Substitutions in a minibinder against an Anaerococcus YbaK domain protein

The target was the YbaK/proline--tRNA ligase associated domain protein from Anaerococcus.

Target sequence: MSSSKKVFDRLNKLNIKYDMVEHPPAETTEEADKYIEGKKGARTKNLFLANRKNRRYYLIVMDDKKMISLKDYNKLLNEKGMHFLDPKKVYEIMEQEVGIISVFGLMNTNENIKVFFDKDMIEENDLMTFHPDDNTKTLFIKNEDIFKLVKDSGYDYEIFDFKAVINELDF

Starting minibinder sequence: MSEVEKKLLMMDGALDTIDDAVGILIRNAGTMSKRDARGYLNKVREYAELFIKVLKEVMELVS

The two are predicted to dock like this:
């Protein structure tokens, strides 16, 4: 079963409705945003990070225009040594390639993953956008339905205020 | 903290994040797929662009 088929099957099982745009492969967030320009929905980036000891993983879903450094993530999450993962480890956990990491990877794992959603993104948008393990497609899904999928995958989530960290760089 | 100090900390954070991603690229250069490599290279590019943007702002502030 292809990875994207698994995503669509799960969405159907959960009765999650979505709109879909098909486009050329989106290799960057800028390309993806251009292909769906003018449509409502949060443009998301998905970050999969680990703490220094690799005892906790983080999936962070945020507005794709926000930029937070790994040092800022240490402070924000009260962690040490926050880092990106090697591609082999990403595959082992999420069954996804690095460039298309998303909430859909949660269906494939039981690892200790904390899931965060950007508060500004959630408050400013009714829909979120994601690639369904296929960077030629963009799905538009209601926020509450994404939360339903996360819970069905066995994970809790937090809506978190990342804006305060970016704007102030406070200690 | 001064505006300059805050911007220098942003530049430091960007460099640290670039270093982490480049480290992954180096460690996995012989085995990484092109798609995964593009993923990390795109992250490096984004933080490099942020670094340059903030650098220009600091240069204006100290001119």
């Amino acid at each position: 079963m292809s990875s994207s088929k698994k995503v669509f099957d799960r969405l159907n099982k959960l009765n999650i409705k979505y709109d879909m745009v098909e486009h050329p492969p989106a290799e960057t967030t800028e390309e993806a945003d251009k292909y769906i320009e003018g449509k409502k929905g949060a443009r998301t980036k998905n970050l999969f990070l680990a703490n220094r000891k690799n005892r906790r993983y983080y999936l962070i879903v945020m507005d794709d225009k926000k930029m937070i450094s790994l040092k800022d993530y240490n402070k924000l999450l009260n962690e040490k040594g926050m880092h990106f993962l090697d591609p082999k480890k990403v595959y082992e956990i999420m069954e996804q390639e690095v460039g298309i990491i998303s909430v859909f990877g949660l269906m494939n794992t039981n690892e200790n993953i904390k899931v965060f959603f950007d508060k500004d993104m959630i408050e400013e948008n009714d829909l979120m956008t994601f690639h369904p393990d296929d960077n030629t497609k963009t799905l538009f899904i209601k926020n509450e339905d994404i939360f339903k999928l996360v819970k069905d995958s066995g994970y809790d989530y937090e809506i978190f205020d990342f804006k305060a960290v970016i704007n102030e760089l406070d200690f | 903290m001064s505006e300059v100090e805050k911007k220098l900390l942003m530049m430091d954070g960007a460099l640290d994040t670039i270093d982490d991603a480049v480290g992954i690229l180096i460690r996995n250069a012989g085995t990484m797929s092109k798609r995964d490599a593009r993923g990390y290279l795109n992250k490096v590019r984004e933080y490099a662009e942020l670094f340059i943007k903030v650098l220009k702002e600091v240069m204006e502030l100290v001119s």

Every structure and effect reported here came from computational prediction rather than measurement.

Trial 1. D36S changed Asp36 in the binder's second helix, which rested against target Pro87, hydrogen-bonded to the Val98 backbone and sat near the like-charged Glu97. Benchmarked against the starting design, the variant ranked far lower for predicted binding and was dropped. It could not be placed on the target with confidence. Serine removed a possible repulsion, but was probably too short to keep the backbone hydrogen bond.

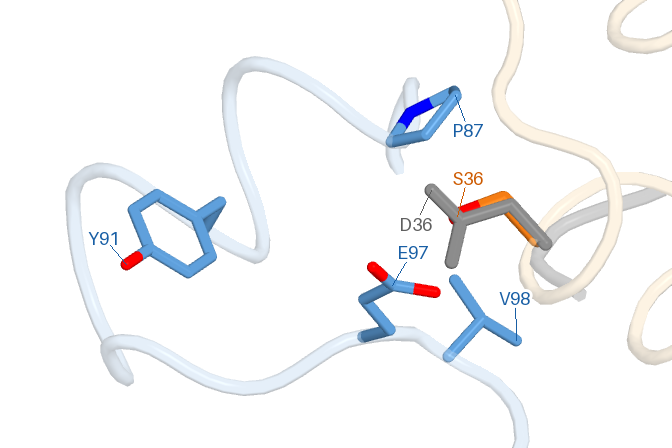
D36S with target Pro87, Tyr91, Glu97 and Val98; close-ups show the old side chain in gray, the new one in orange and target residues in blue. In every panel, a dashed line is a polar contact in that particular model; the text goes by what most predictions agree on, which may be fewer bonds.

Trial 2. L9F enlarged Leu9 in the binder's first helix, which had no consistent contact with the target. Carrying L9F, the binder formed a predicted interaction weaker than that of the starting design, which remained the current lead. Phe9 lay against target Leu169, and binder Glu46 was no longer close to the like-charged target Glu30. Both changes looked harmless or helpful, so the contacts did not explain the loss.

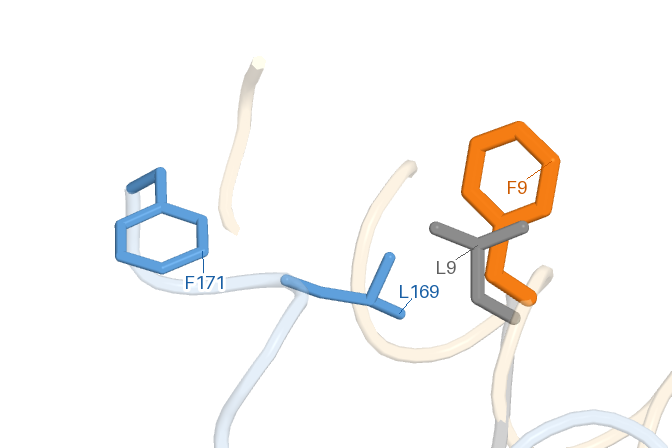
L9F with target Leu169 and Phe171.

Trial 3. D36W put a large aromatic in place of binder Asp36, the residue touching target Pro87 and the Val98 backbone beside Glu97. In the prediction, it seemed to hurt binding badly, and it was discarded. Again no reliable binding geometry emerged. With both a small and a bulky replacement failing, loss of the aspartate's hydrogen bond was the simplest shared explanation, although tryptophan may also have crowded the site.

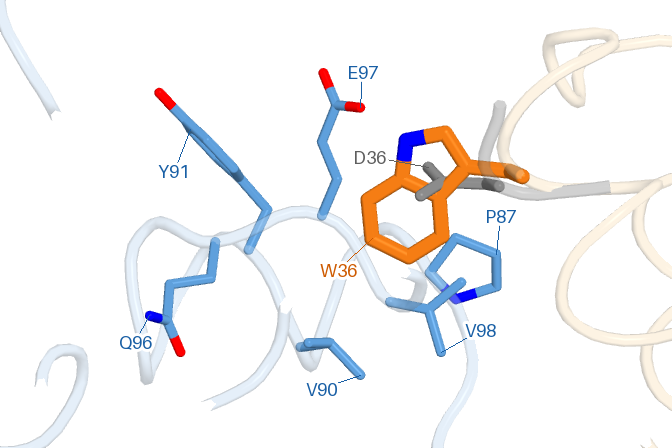
D36W with nearby target residues, including Pro87, Val90, Glu97 and Val98.

Trial 4. D12E added a methylene to Asp12 in the binder's first helix, which formed a salt bridge with target Lys71. As a result, predicted affinity increased, and the variant became the current lead. Glu12 kept the salt bridge and also packed against Lys71. The extra reach may have let it settle against the lysine in this particular design, though that was a small structural difference on which to rest an explanation.

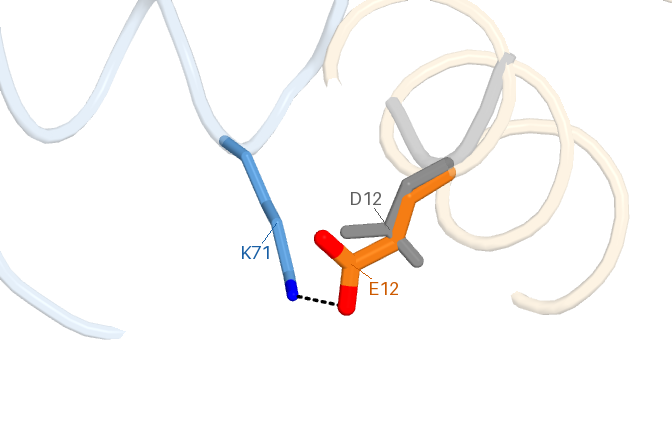
D12E with target Lys71.

Trial 5. D36Y replaced binder Asp36, which in the current lead still touched target Pro87 and hydrogen-bonded to the Val98 backbone. Set against that lead, the variant was predicted to be a far weaker binder and was not kept. Its position on the target was too uncertain to read contacts from. Tyrosine, like serine, offers a hydroxyl, so the site apparently needed something more specific, probably a compact carboxylate at the appropriate distance.

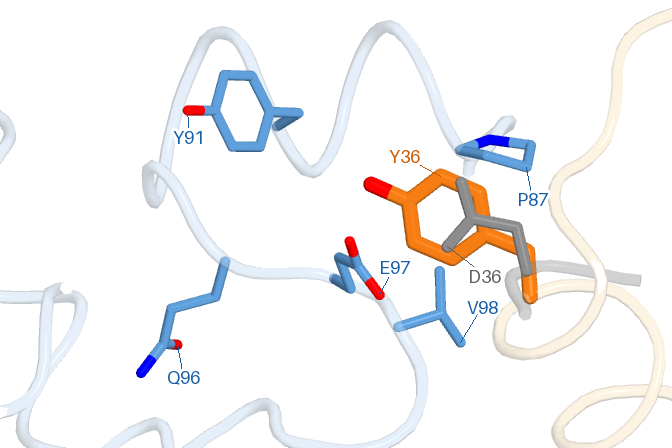
D36Y with target Pro87, Tyr91, Gln96, Glu97 and Val98.

Trial 6. D16Q removed the charge from Asp16 in the binder's first helix, which lay against target Lys71. By prediction, it likely made the binder neither tighter nor looser, and the current lead stayed. Gln16 hydrogen-bonded to the backbone of Lys71 instead. One modest contact seemed to have been traded for another, suggesting that a negative charge was not essential here.

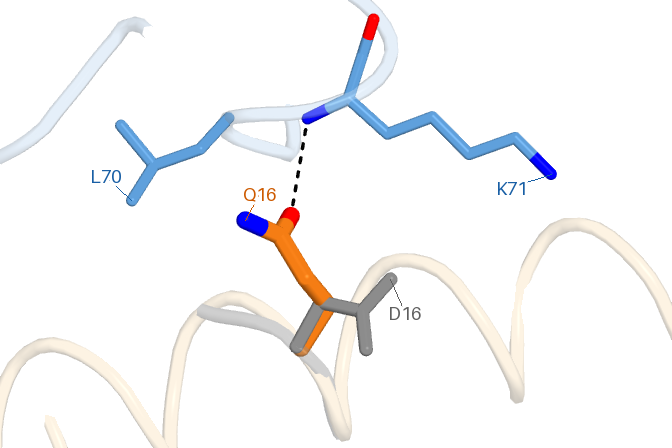
D16Q with target Leu70 and Lys71.

Trial 7. R27G removed the side chain of Arg27 in the binder's first helix, the salt-bridge partner of target Asp86. Benchmarked against the current lead, the variant ranked far lower for predicted binding and was rejected. Gly27 made no lasting contact with the target. Losing the charge pair was a likely cause, but glycine also tends to destabilize helices, and this trial could not separate the two effects.

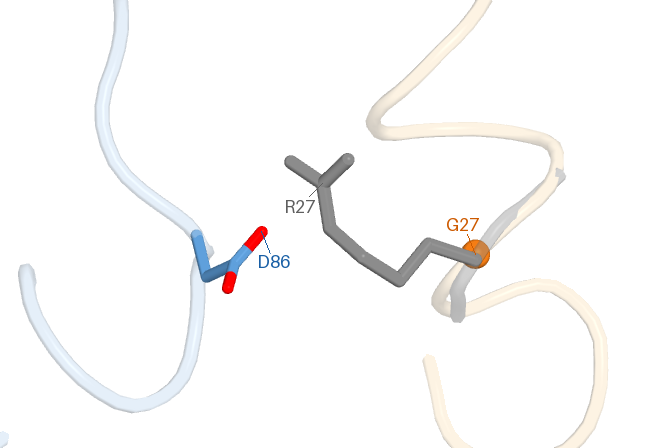
R27G with target Asp86.

Trial 8. Y47L changed Tyr47 in the binder's second helix, which packed against target Met67 and Ile68 and hydrogen-bonded to the Ile68 backbone. Carrying Y47L, the binder formed a much weaker modelled interaction than the current lead, so tyrosine stayed. Leu47 reached only Met67. Elsewhere, binder Glu46 gained a hydrogen bond to target Thr29, while binder Asn28 lost its packing against target Pro87. Leucine presumably fell short because it had neither the length nor the hydroxyl to engage Ile68.

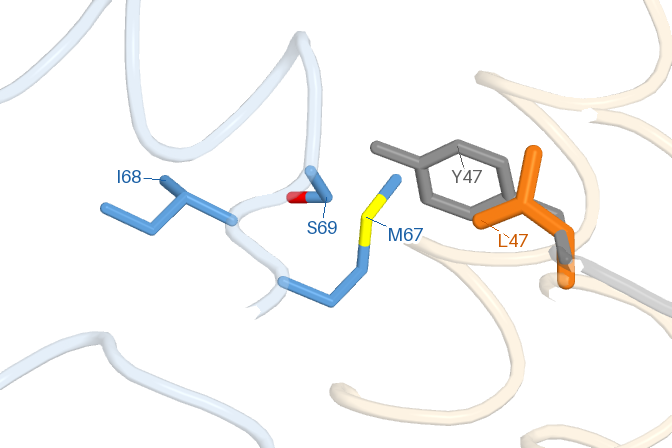
Y47L with target Met67, Ile68 and Ser69.

Trial 9. A21E put an acid in place of Ala21 in the binder's first helix, whose methyl group touched target Phe84. Predicted affinity decreased sharply as a result, and the substitution was dropped. Glu21 still touched Phe84, but binder Thr17 lost contact with that ring, and binder Asp20 with target His83. A larger, charged side chain probably suited this hydrophobic spot poorly and disturbed the fit of its neighbours.

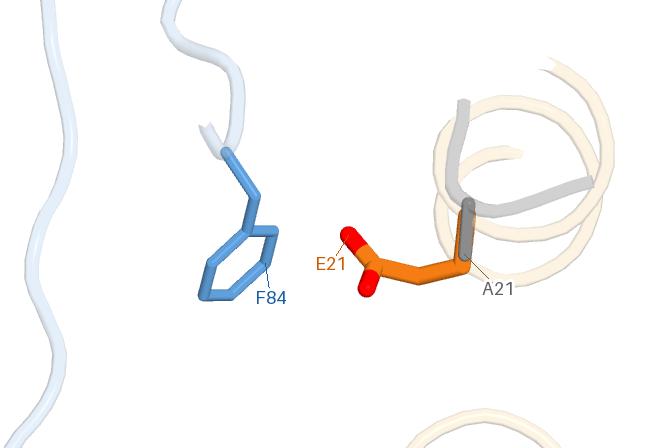
A21E with target Phe84.

Trial 10. K43I replaced Lys43 in the binder's second helix, which also leaned on target Phe84. Set against the current lead, the variant was a stronger predicted binder and took its place, now carrying D12E+K43I. Ile43 packed against the same ring, with no new partners. The likely gain was in the quality of the contact, since isoleucine offers an aromatic ring a nonpolar surface without the cost of partly burying a charge.

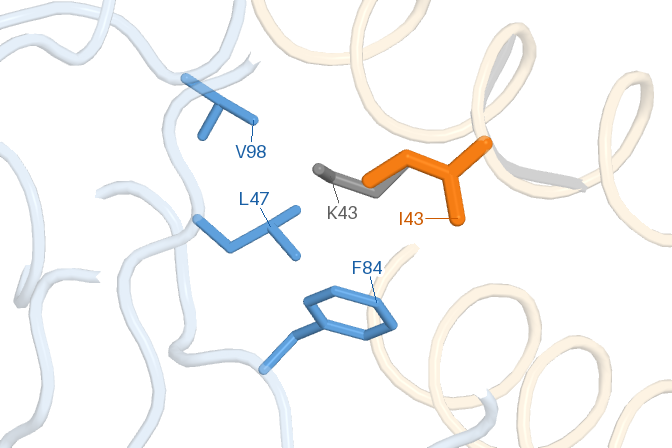
K43I with target Leu47, Phe84 and Val98.

Trial 11. R38M changed Arg38 in the binder's second helix, which formed a salt bridge with target Glu27. The binder was expected to be neither tighter nor looser than the current lead, which was retained. Met38 had no stable target contact, while binder Ser33 gained a hydrogen bond to target Glu97. Either the salt bridge contributed little, as is common for solvent-exposed pairs, or the new bond may have offset its loss.

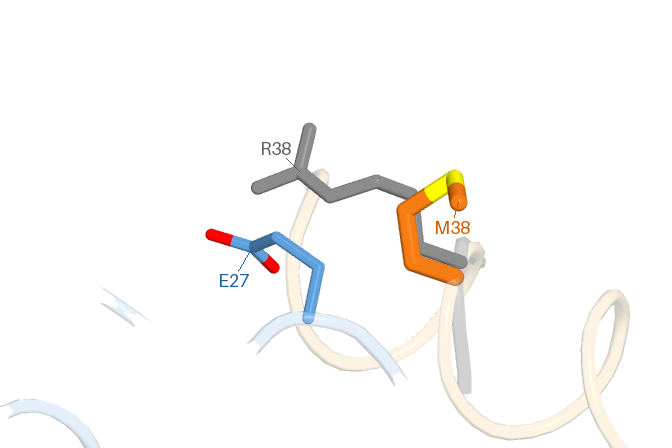
R38M with target Glu27.

Trial 12. R35M replaced Arg35 in the binder's second helix, which both packed against target Glu97 and paired with its charge. Benchmarked against the current lead, the variant ranked about equally for predicted binding and was not adopted. Met35 lay against target Glu97, Gly99 and Ile100. Binder Ser33 and Glu46 gained hydrogen bonds to target Glu97 and Thr29, respectively, and binder Arg38 packed against target Glu27. Together these contacts may have compensated for the missing salt bridge.

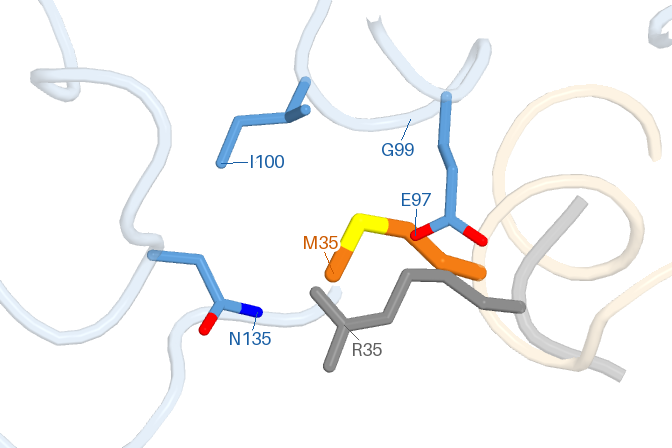
R35M with target Glu97, Gly99, Ile100 and Asn135.

Trial 13. Y40L changed Tyr40 in the binder's second helix, which hydrogen-bonded to the backbone of target Leu85 and packed against Pro87 and Val98. Carrying Y40L, the binder formed a computed interaction that roughly matched that of the current lead, which stayed in place. Leu40 kept the packing without the hydrogen bond, and target Pro87 gained packing from binder Ile24 while losing it from Asn28. Nonpolar contact seemed to be the main job at position 40, unlike position 47, where leucine had lost a packing partner too.

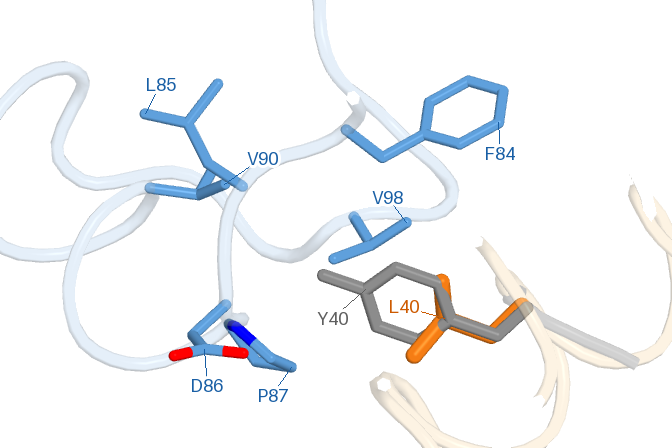
Y40L with nearby target residues, including Phe84, Leu85, Pro87 and Val98.

Trial 14. S33G changed Ser33 in the loop between the binder's helices, which only grazed target Glu97. It seemed binding-neutral in the prediction and was not carried forward. Gly33 had no persistent target contact, and binder Arg38 gained packing against target Glu27. There was probably little to lose here, and loops generally accommodate glycine more readily than helices do.

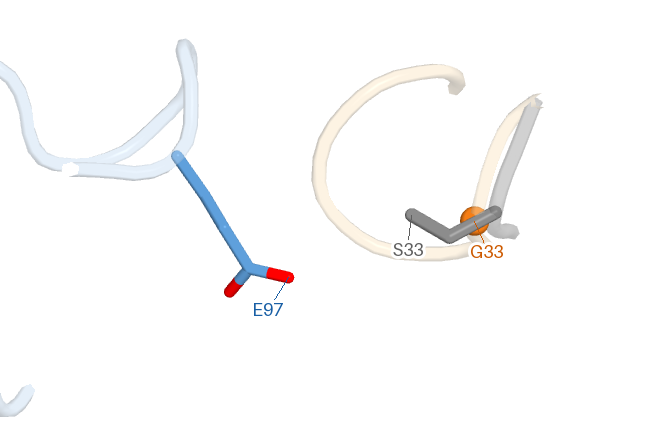
S33G with target Glu97.

Trial 15. D20T replaced Asp20 in the binder's first helix, which touched target Leu70, His83 and Phe84 and hydrogen-bonded to the Phe84 backbone. As a result, predicted affinity fell steeply, and the current lead stood. Thr20 retained only the Leu70 contact, and a new hydrogen bond from binder Ser33 to target Glu97 did not make up the difference. The branched threonine probably could not reach the backbone as the carboxylate had.

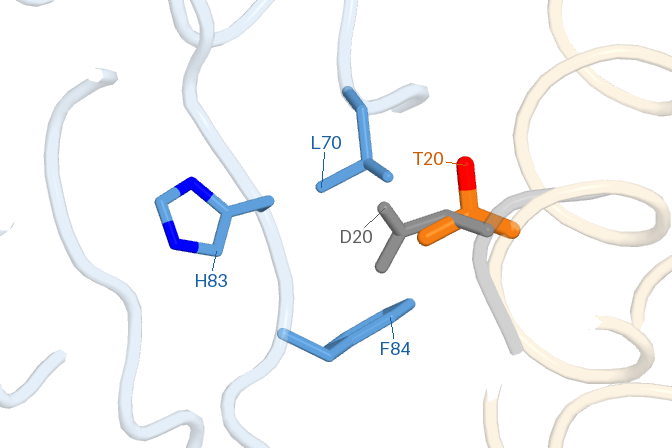
D20T with target Leu70, His83 and Phe84.

Trial 16. L55K put a positive charge at Leu55 in the binder's second helix, which made no regular contact with the target. Set against the current lead, the variant was predicted to be a stronger binder, and L55K was carried forward. Lys55 did not engage the target either, although binder Glu46 gained a hydrogen bond to target Thr29. That bond had also appeared in variants that did not improve, so the contacts gave no clear explanation. An indirect effect on the binder's fold or charge was possible.

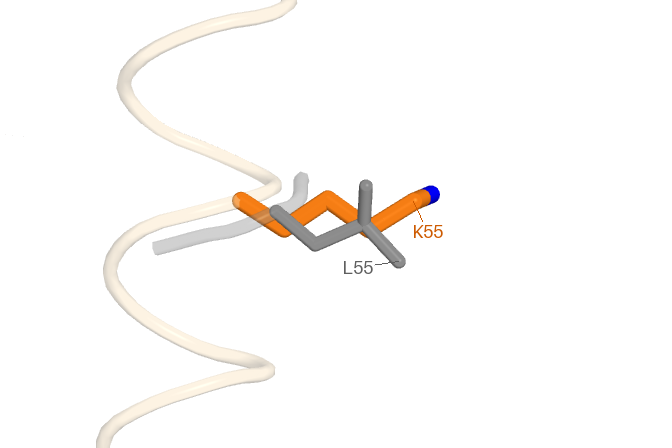
L55K, with no target residue near enough to be drawn.

Trial 17. E12D returned binder Glu12, then making only a salt bridge with target Lys71, to the original aspartate. By prediction, it likely left the binder neither tighter nor looser, so the current lead kept Glu12. Asp12 formed the same salt bridge. The advantage of glutamate in trial 4 therefore seemed to depend on the rest of the design, or to be less robust than it first looked.

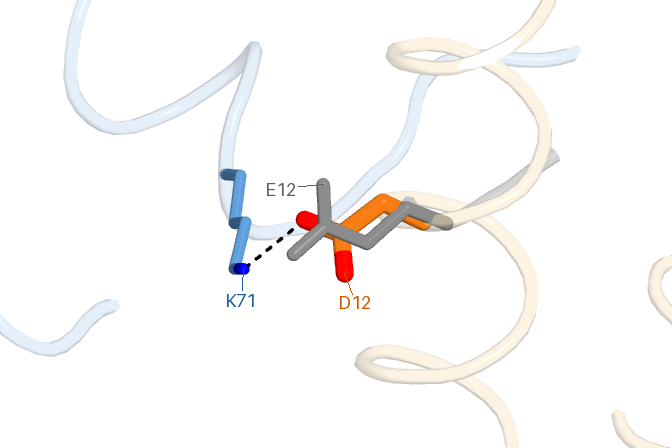
E12D with target Lys71.

The best design overall was the one from trial 16, carrying D12E+K43I+L55K. It ranked far above the starting design for predicted binding, and its interface was modelled with confidence.

Final sequence: MSEVEKKLLMMEGALDTIDDAVGILIRNAGTMSKRDARGYLNIVREYAELFIKVKKEVMELVS

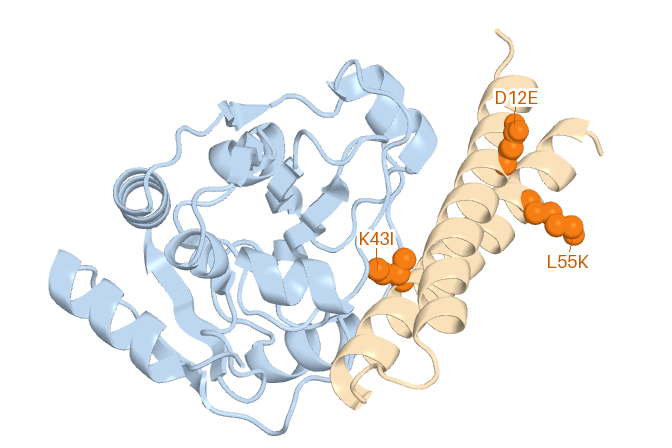
The whole final complex, with the target in pale blue, the binder in pale orange and the D12E+K43I+L55K side chains as orange spheres.

Taken together, the predictions favored a binder that surrounded target Phe84 with nonpolar side chains: a small alanine at binder position 21 and isoleucine rather than lysine at 43. Around that patch, they favored side chains that hydrogen-bonded to the target's backbone, namely binder Asp20 to Phe84, Asp36 to Val98 and Tyr47 to Ile68, along with binder Arg27 paired with target Asp86. Every replacement tried at those positions carried a large predicted cost.

Other binder positions were more forgiving. Either acid served at 12 in the final background, and glutamine at 16, glycine at 33, methionine at 35 or 38 and leucine at 40 were each tolerated singly. Away from the target, lysine was favored over leucine at 55, for unclear reasons.

The predictions argued against placing a charged side chain at 21 or 43 beside target Phe84, putting glycine at 27, shortening Tyr47 to leucine, or adding phenylalanine at 9 for the sake of an extra contact. They also favored leaving binder Asp20 and Asp36 alone, even though Asp36 sat beside the negative charge of target Glu97.